# Designing a minibinder against a Nitrososphaera response regulator

The target is a response regulator with CheY-like receiver, AAA-type ATPase, and DNA-binding domains from Candidatus Nitrososphaera evergladensis.

Target sequence, possibly a single domain: MVTRAPRRTAFQGRPRLLVVDDEEDILDVIEEMLKSNNPPIQVDTFTDPERALKHFRDKREGYYSVVLSDVRMPRMSGFVFAREIRNLSHKVKIIMMSAFEMNKNEFDSVWPMLHISEFVSKPFTRDQLVRAVTKYMDMGDTSATAGKDDESMYLS

Starting binder: MKLTKKEAKEYVSEILKAIENNDVEKAVELVEIIKELDEESLYIVRDFVFDLLEKEKNSKIKYLLYIIIPILENRLTGPDPEKLIKLFRKVMEQ

Predicted starting complex, target first:
Amino acid sequence: MVTRAPRRTAFQGRPRLLVVDDEEDILDVIEEMLKSNNPPIQVDTFTDPERALKHFRDKREGYYSVVLSDVRMPRMSGFVFAREIRNLSHKVKIIMMSAFEMNKNEFDSVWPMLHISEFVSKPFTRDQLVRAVTKYMDMGDTSATAGKDDESMYLS
Amino acid sequence: MKLTKKEAKEYVSEILKAIENNDVEKAVELVEIIKELDEESLYIVRDFVFDLLEKEKNSKIKYLLYIIIPILENRLTGPDPEKLIKLFRKVMEQ
């Protein structure tokens, strides 16, 4: 794994969230809710799932801990977006936002390979969003292993 | 096959009626028509299915409408929808 120069913070690799929703006003609200959290949650927002996919692909594995996606979007739905994300990473946690109730077992019967962590009903409160996101974000310092399994990843 | 917005709404309404009537053969027949739709019609139909999904309270009907989403999606970007159509039939038969 690639390691960086000495970090100035207590922890490098702060969990980051990728958010996709075609409604910019919703992204603004989500961004405000998450960045005003204590501690602040780092987010990148996109209205276009295709652009979000390109951005996700351009980052190293583990750059995003959680992907939060709306379900109903023009052209590419959140289901298709989640499938494409899962083709790129089996580790990232995926949370779906939906205006209709989603039964996880029924969802899994249709999309068994997506491994969706949770569904959040729209509309949601700040507490609901923050709790859903933080539940699946890395438990800090790499609950995985201490920096080695990455291995050689890298550019080394 | 190309559908106007009005025709797509009627088509989706007919699917819902077949589901509500437990008419398995009619419902499957209607869902099979998805294979014939052109790309723009698929998006319009999907939009109406999402509209129904957001209003539906009956859990079985909601699940059936939900299965239709990936059938439409697979026609656009994914693998063969036949396994999903078989699942749709199986749920109708329950």

Every structure and outcome here comes from computer prediction, not from experiment.

## L53K and E73Y

Honestly, the L53K/E73Y candidate looks like a large step backward, with no reliable complex predicted. In the starting binder, Leu53 rests against target Phe100, while Glu73 hydrogen-bonds to target Ser77 and lies against Val80. Lysine may bring unwelcome charge to an aromatic surface, and tyrosine may crowd a polar contact. The starting design remains the incumbent.

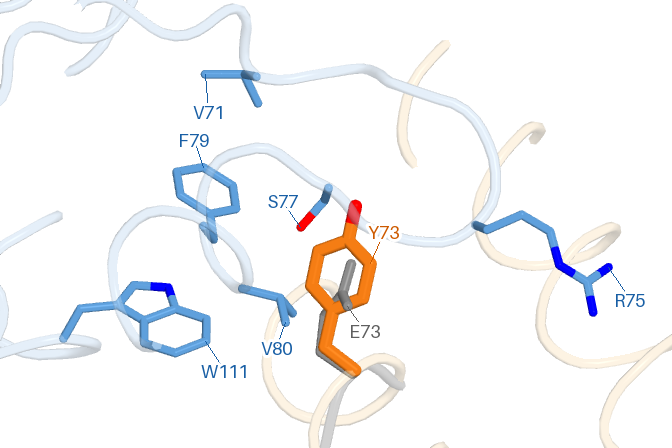
E73Y, overlaid on the earlier pose near target Ser77, Phe79 and Val80, with the old side chain gray, the new one orange and target residues blue. Each close-up shows one of several predicted models, with close polar atoms joined by dashes; the description keeps to bonds found in a majority of the models.

## I67E and L87Y

For I67E with L87Y, the computed verdict is severely detrimental, and the incumbent stays. Binder Ile67 only grazes target Val110, and binder Leu87 grazes Ser109 and Val110. Such light contacts hardly explain why the candidate finds no convincing pose. Added charge or bulk might disturb the binder's own packing.

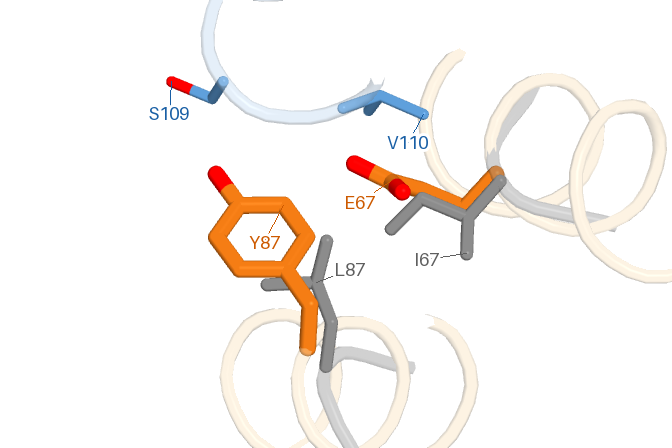
L87Y and I67E beside target Ser109 and Val110.

## D51S and L87I

In the D51S/L87I candidate, the predicted hold on the target is far weaker, and both replacements are dropped. Binder Asp51 forms a salt bridge with target Arg72, which neutral serine cannot reproduce. That is a plausible reason for the uncertain docking, although isoleucine's different branching at binder position 87 could also contribute.

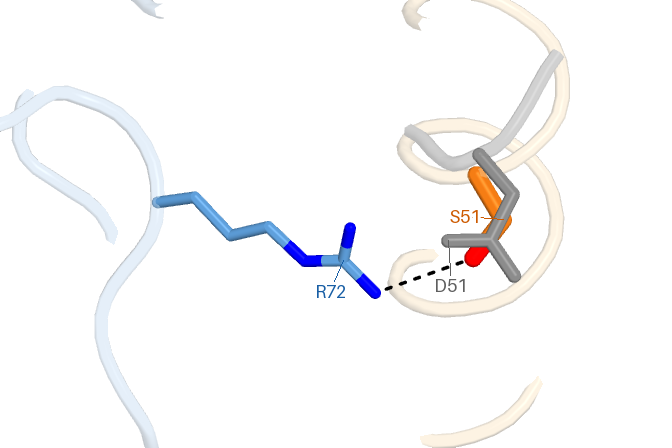
D51S beside target Arg72.

## F50W and G78Y

Together, F50W and G78Y strongly disfavor predicted binding, so neither is kept. Binder Phe50 nestles against target Val71, Arg72 and Phe100, while the binder's loop residue Gly78 just brushes target Arg83. The candidate has no dependable pose to inspect, but tryptophan may overfill its site, or tyrosine may restrict the loop.

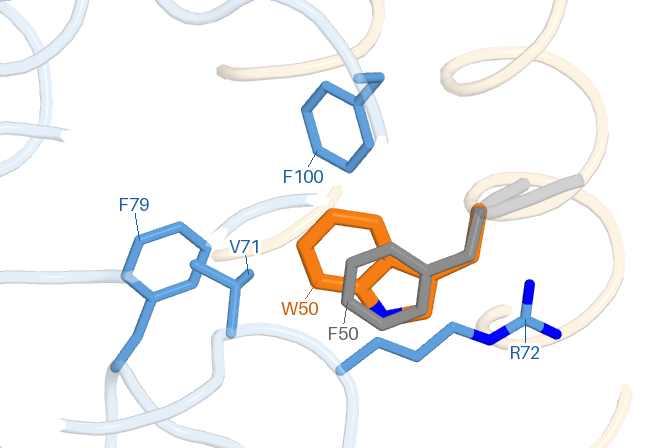
F50W among target Val71, Arg72, Phe79 and Phe100.

## S59L and L87G

Where S59L and L87G are made, predicted affinity falls steeply, and the incumbent stands. Binder Ser59 has no consistent target contact and Leu87 has only marginal ones, so the interface says little about why no credible complex emerges. Glycine in place of leucine may destabilize the binder's fifth helix.

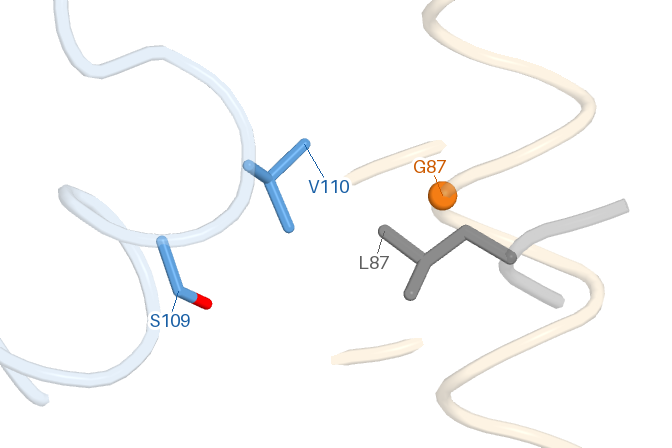
L87G beside target Ser109 and Val110.

## R46H and E73A

The R46H/E73A candidate looks like a major setback in prediction, with no trustworthy placement, and is discarded. Binder Arg46 hydrogen-bonds to the backbone of target Met73 and Arg75, which the shorter histidine may not reach. Alanine at binder position 73 cannot keep the side-chain hydrogen bond to target Ser77. Either loss could matter.

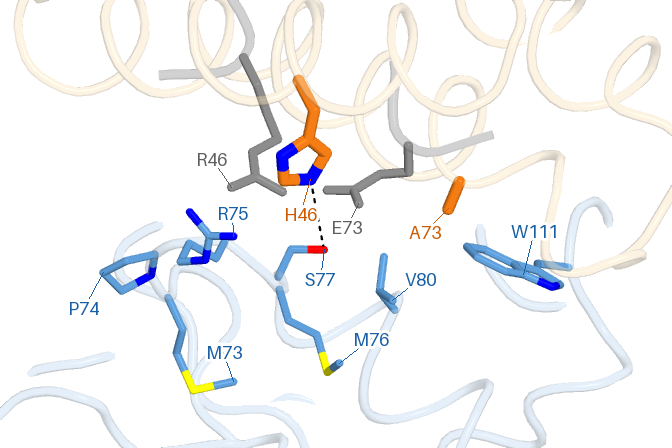
R46H and E73A near target Met73, Arg75, Ser77 and Val80.

## E54T

The computed verdict on E54T is detrimental, and glutamate stays. Binder Glu54 makes a salt bridge with target Arg72 and leans on Ala99, whereas threonine merely skims target Phe100. Because this replacement comes alone, it gives cleaner evidence that the position benefits from glutamate's reach and negative charge.

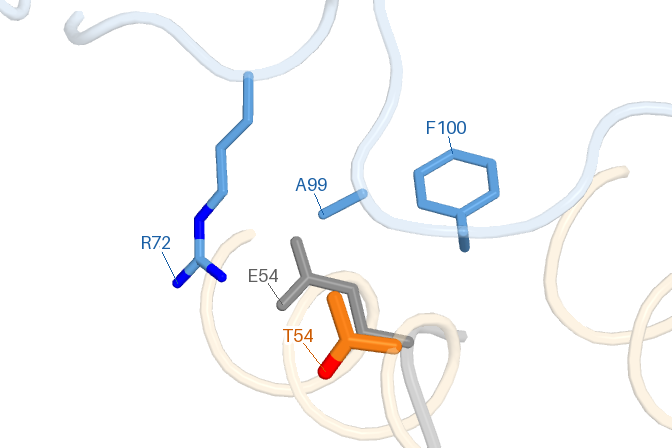
E54T near target Arg72, Ala99 and Phe100.

## K62Q

With K62Q, the binder's modelled hold is weaker, so the incumbent is unchanged. Binder Lys62 forms a salt bridge with target Glu101, but glutamine scarcely meets that residue. A neutral amide appears to be a poor substitute for a long, positively charged side chain beside this acidic loop position.

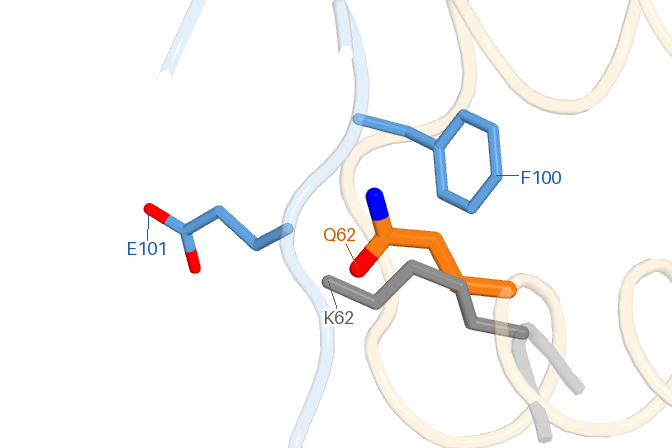
K62Q near target Phe100 and Glu101.

## E73D

E73D favors predicted binding, and this candidate becomes the incumbent. Like the glutamate before it, binder Asp73 hydrogen-bonds to target Ser77 and sits against Val80, so the contacts alone do not explain the gain. Aspartate is one methylene shorter and may present the same carboxylate with a better fit or less flexibility to surrender.

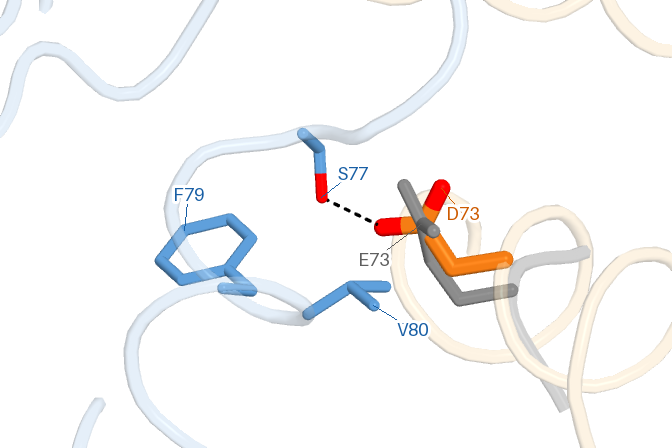
E73D near target Ser77, Phe79 and Val80.

## P70V and T77V

Where P70V and T77V are made, expected affinity drops sharply, and the E73D design remains the incumbent. Binder Val70 touches target Val110 and Trp111, as proline does. Binder Val77 contacts target Val80 and Arg83 but lacks threonine's hydrogen bond to Arg83.

Elsewhere, binder Tyr63 gains contact with target Val110, while hydrogen bonds from binder Arg46 to target Met73 and binder Asn74 to target Arg83 disappear. Weaker polar anchoring of Arg83 may be responsible, though valine's branched bulk at position 70 is another suspect.

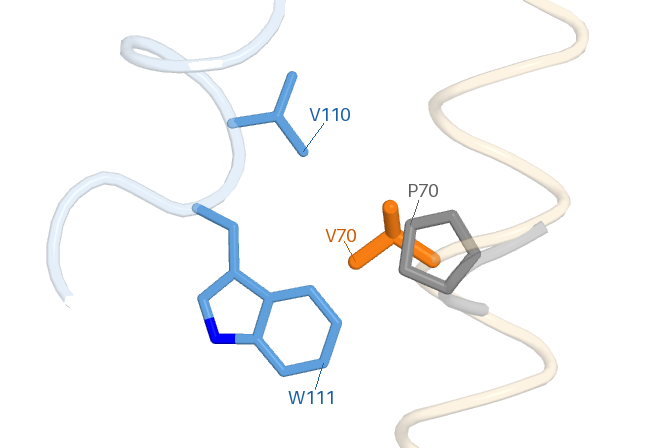
P70V beside target Val110 and Trp111.

## V31I and Y66L

The V31I/Y66L candidate looks like a predicted improvement, and both replacements join E73D in the incumbent. Binder Tyr66 lies against target Phe79, Met102, Phe107 and Val110, whereas leucine settles against Phe79 and Trp111. Binder Tyr63 also loses its hydrogen bond to target Ser109.

Leucine may fit this hydrophobic patch more comfortably than a ring. Binder position 31 has no lasting target contact before or after, but an indirect contribution remains possible.

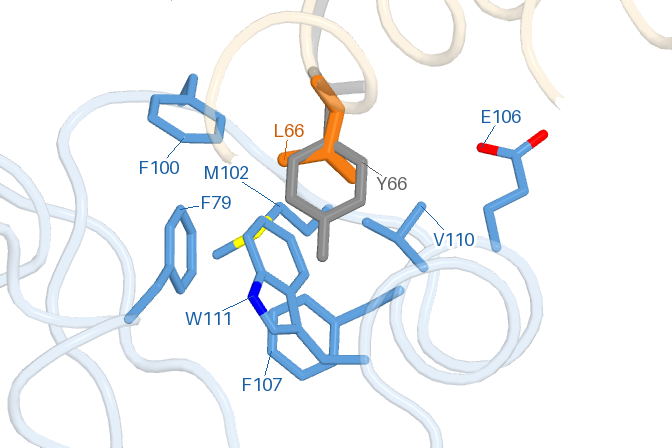
Y66L among target Phe79, Met102, Phe107, Val110 and Trp111.

## Y63H and L66F

For Y63H with L66F, the modelled verdict is detrimental, and neither is carried forward. Binder His63 keeps tyrosine's contact with target Glu106. Binder Phe66 returns to the tyrosine-like arrangement against target Phe79, Met102, Phe107 and Val110, giving up close contact with Trp111. This fits a preference for leucine over an aromatic ring, though the histidine could share the blame.

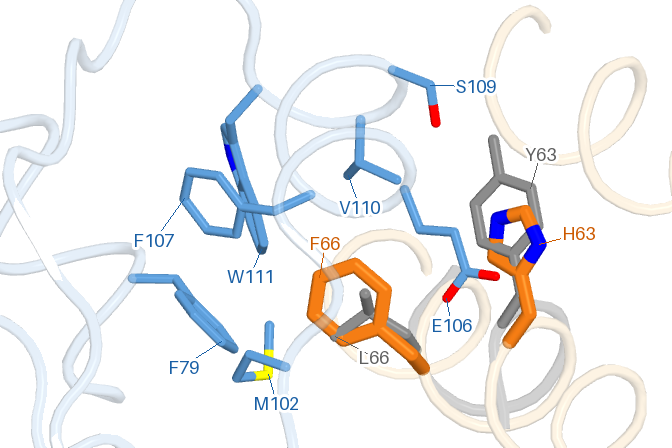
L66F and Y63H near target Phe79, Met102, Glu106, Phe107 and Val110.

## Y63H and P70G

In the Y63H/P70G candidate, the predicted hold is stronger, and both replacements enter the incumbent. Binder His63 stays against target Glu106 and adds a hydrogen bond to Ser109. Binder Gly70 largely relinquishes proline's contact with target Val110 and Trp111.

Meanwhile, binder Phe50 gains contact with target Phe79, binder Leu66 with target Val110, and binder Thr77 with target Val80. Removing proline may let the helices settle closer, but neither replacement is tested alone. The hydrogen bonds from binder Arg46 to target Met73 and binder Asn74 to target Arg83 vanish here too, so they appear dispensable.

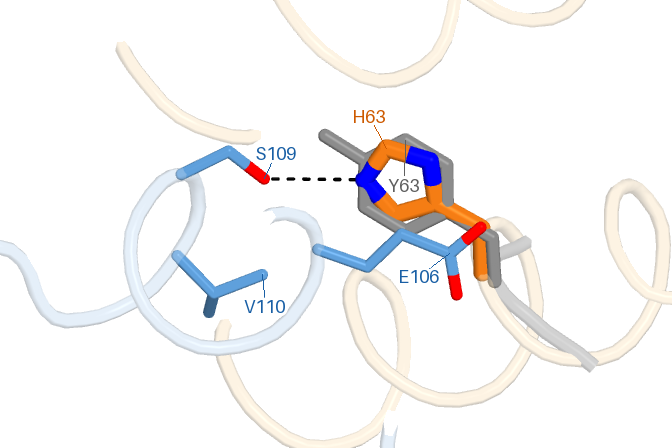
Y63H near target Glu106, Ser109 and Val110.

## L66K

L66K disfavors predicted binding, and leucine is retained. Binder Leu66 now covers target Phe79, Phe107, Val110 and Trp111. Lysine instead lies along target Phe100 and Met102, hydrogen-bonds to the Glu101 backbone and forms a salt bridge with Glu106.

Binder Lys62 trades a hydrogen bond to the target's Glu101 backbone for a salt bridge with that residue, and binder Phe50 loses contact with target Phe79. The new polar interactions apparently cannot repay the lost hydrophobic packing.

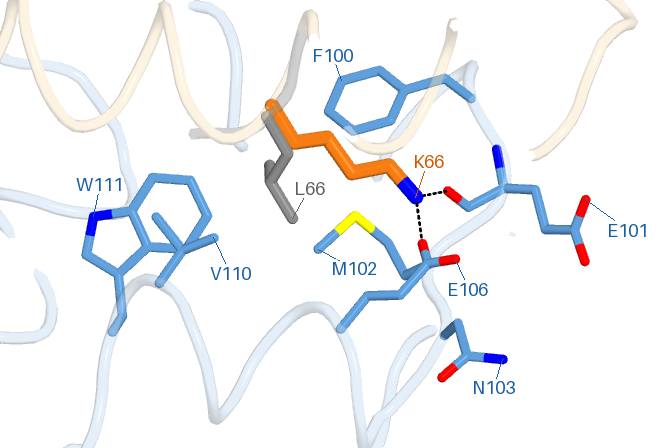
L66K near target Phe100, Glu101, Met102, Glu106, Val110 and Trp111.

## S59R and N74Y

Where S59R and N74Y are made, predicted affinity is roughly preserved, and the incumbent stays. Binder Ser59 only brushes target Glu106, while arginine lies against it and forms a salt bridge. Binder position 74 moves from grazing target Arg83 to resting on Trp111.

Binder Asp73 also picks up target Trp111, but binder Leu66 exchanges that residue for Met102, and binder Phe50 loses target Phe79. Gains at the rim may be offset by losses at the center.

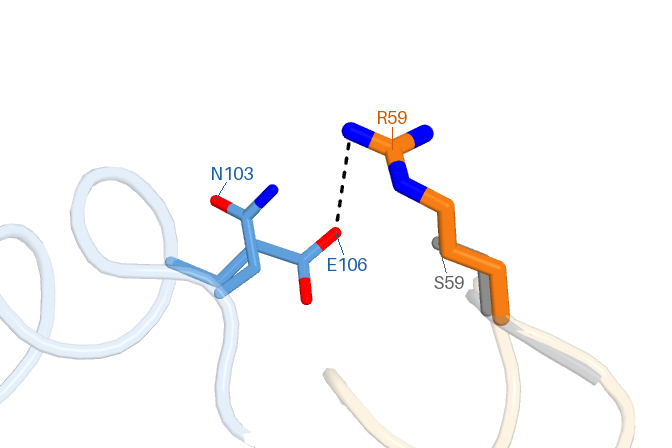
S59R near target Asn103 and Glu106.

## The final design

The best design overall carries V31I, Y63H, Y66L, P70G and E73D. It is predicted to bind far better than the starting design, with a confidently modelled interface.

Final binder: MKLTKKEAKEYVSEILKAIENNDVEKAVELIEIIKELDEESLYIVRDFVFDLLEKEKNSKIKHLLLIIIGILDNRLTGPDPEKLIKLFRKVMEQ

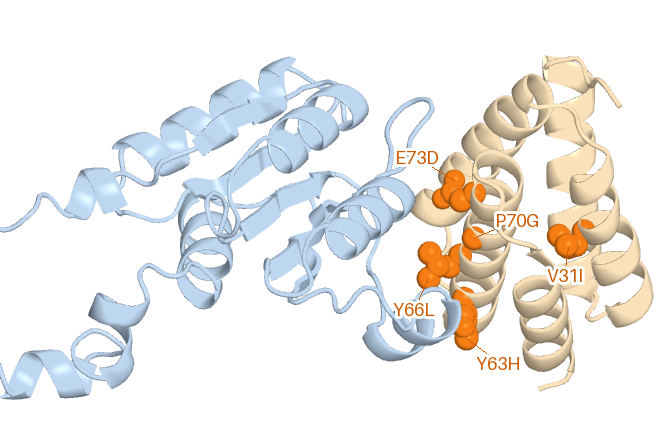
The final complex, with the target pale blue, the binder pale orange and side chains that differ from the start as orange spheres.

## What this target wants from a binder

The predictions favor a hydrophobic center supplied by the binder's third and fourth helices. Binder Phe50 and Leu53 cover target Phe100, while binder Phe50, Leu66 and Ile69 meet target Phe79. Position 66 does best with leucine, which also reaches target Phe107, Val110 and Trp111. Glycine at binder position 70 and histidine at 63 are favored as a pair.

Around that center, the models favor matched polar groups. Binder Asp47, Asp51 and Glu54 surround target Arg72, and binder Glu40, Tyr43 and Arg46 engage target Arg75. Binder position 62 prefers lysine near target Glu101, and position 73 prefers aspartate against target Ser77. The hydroxyl of binder Thr77 appears useful beside target Arg83.

The clearest things to avoid are lysine at binder position 66 and loss of charge at 54 or 62. Paired replacements also suggest caution with extra bulk at 50, 70 or 73, and with changing Leu87. Above all, extra contacts do not guarantee better predicted binding, especially when they come at the expense of the hydrophobic center.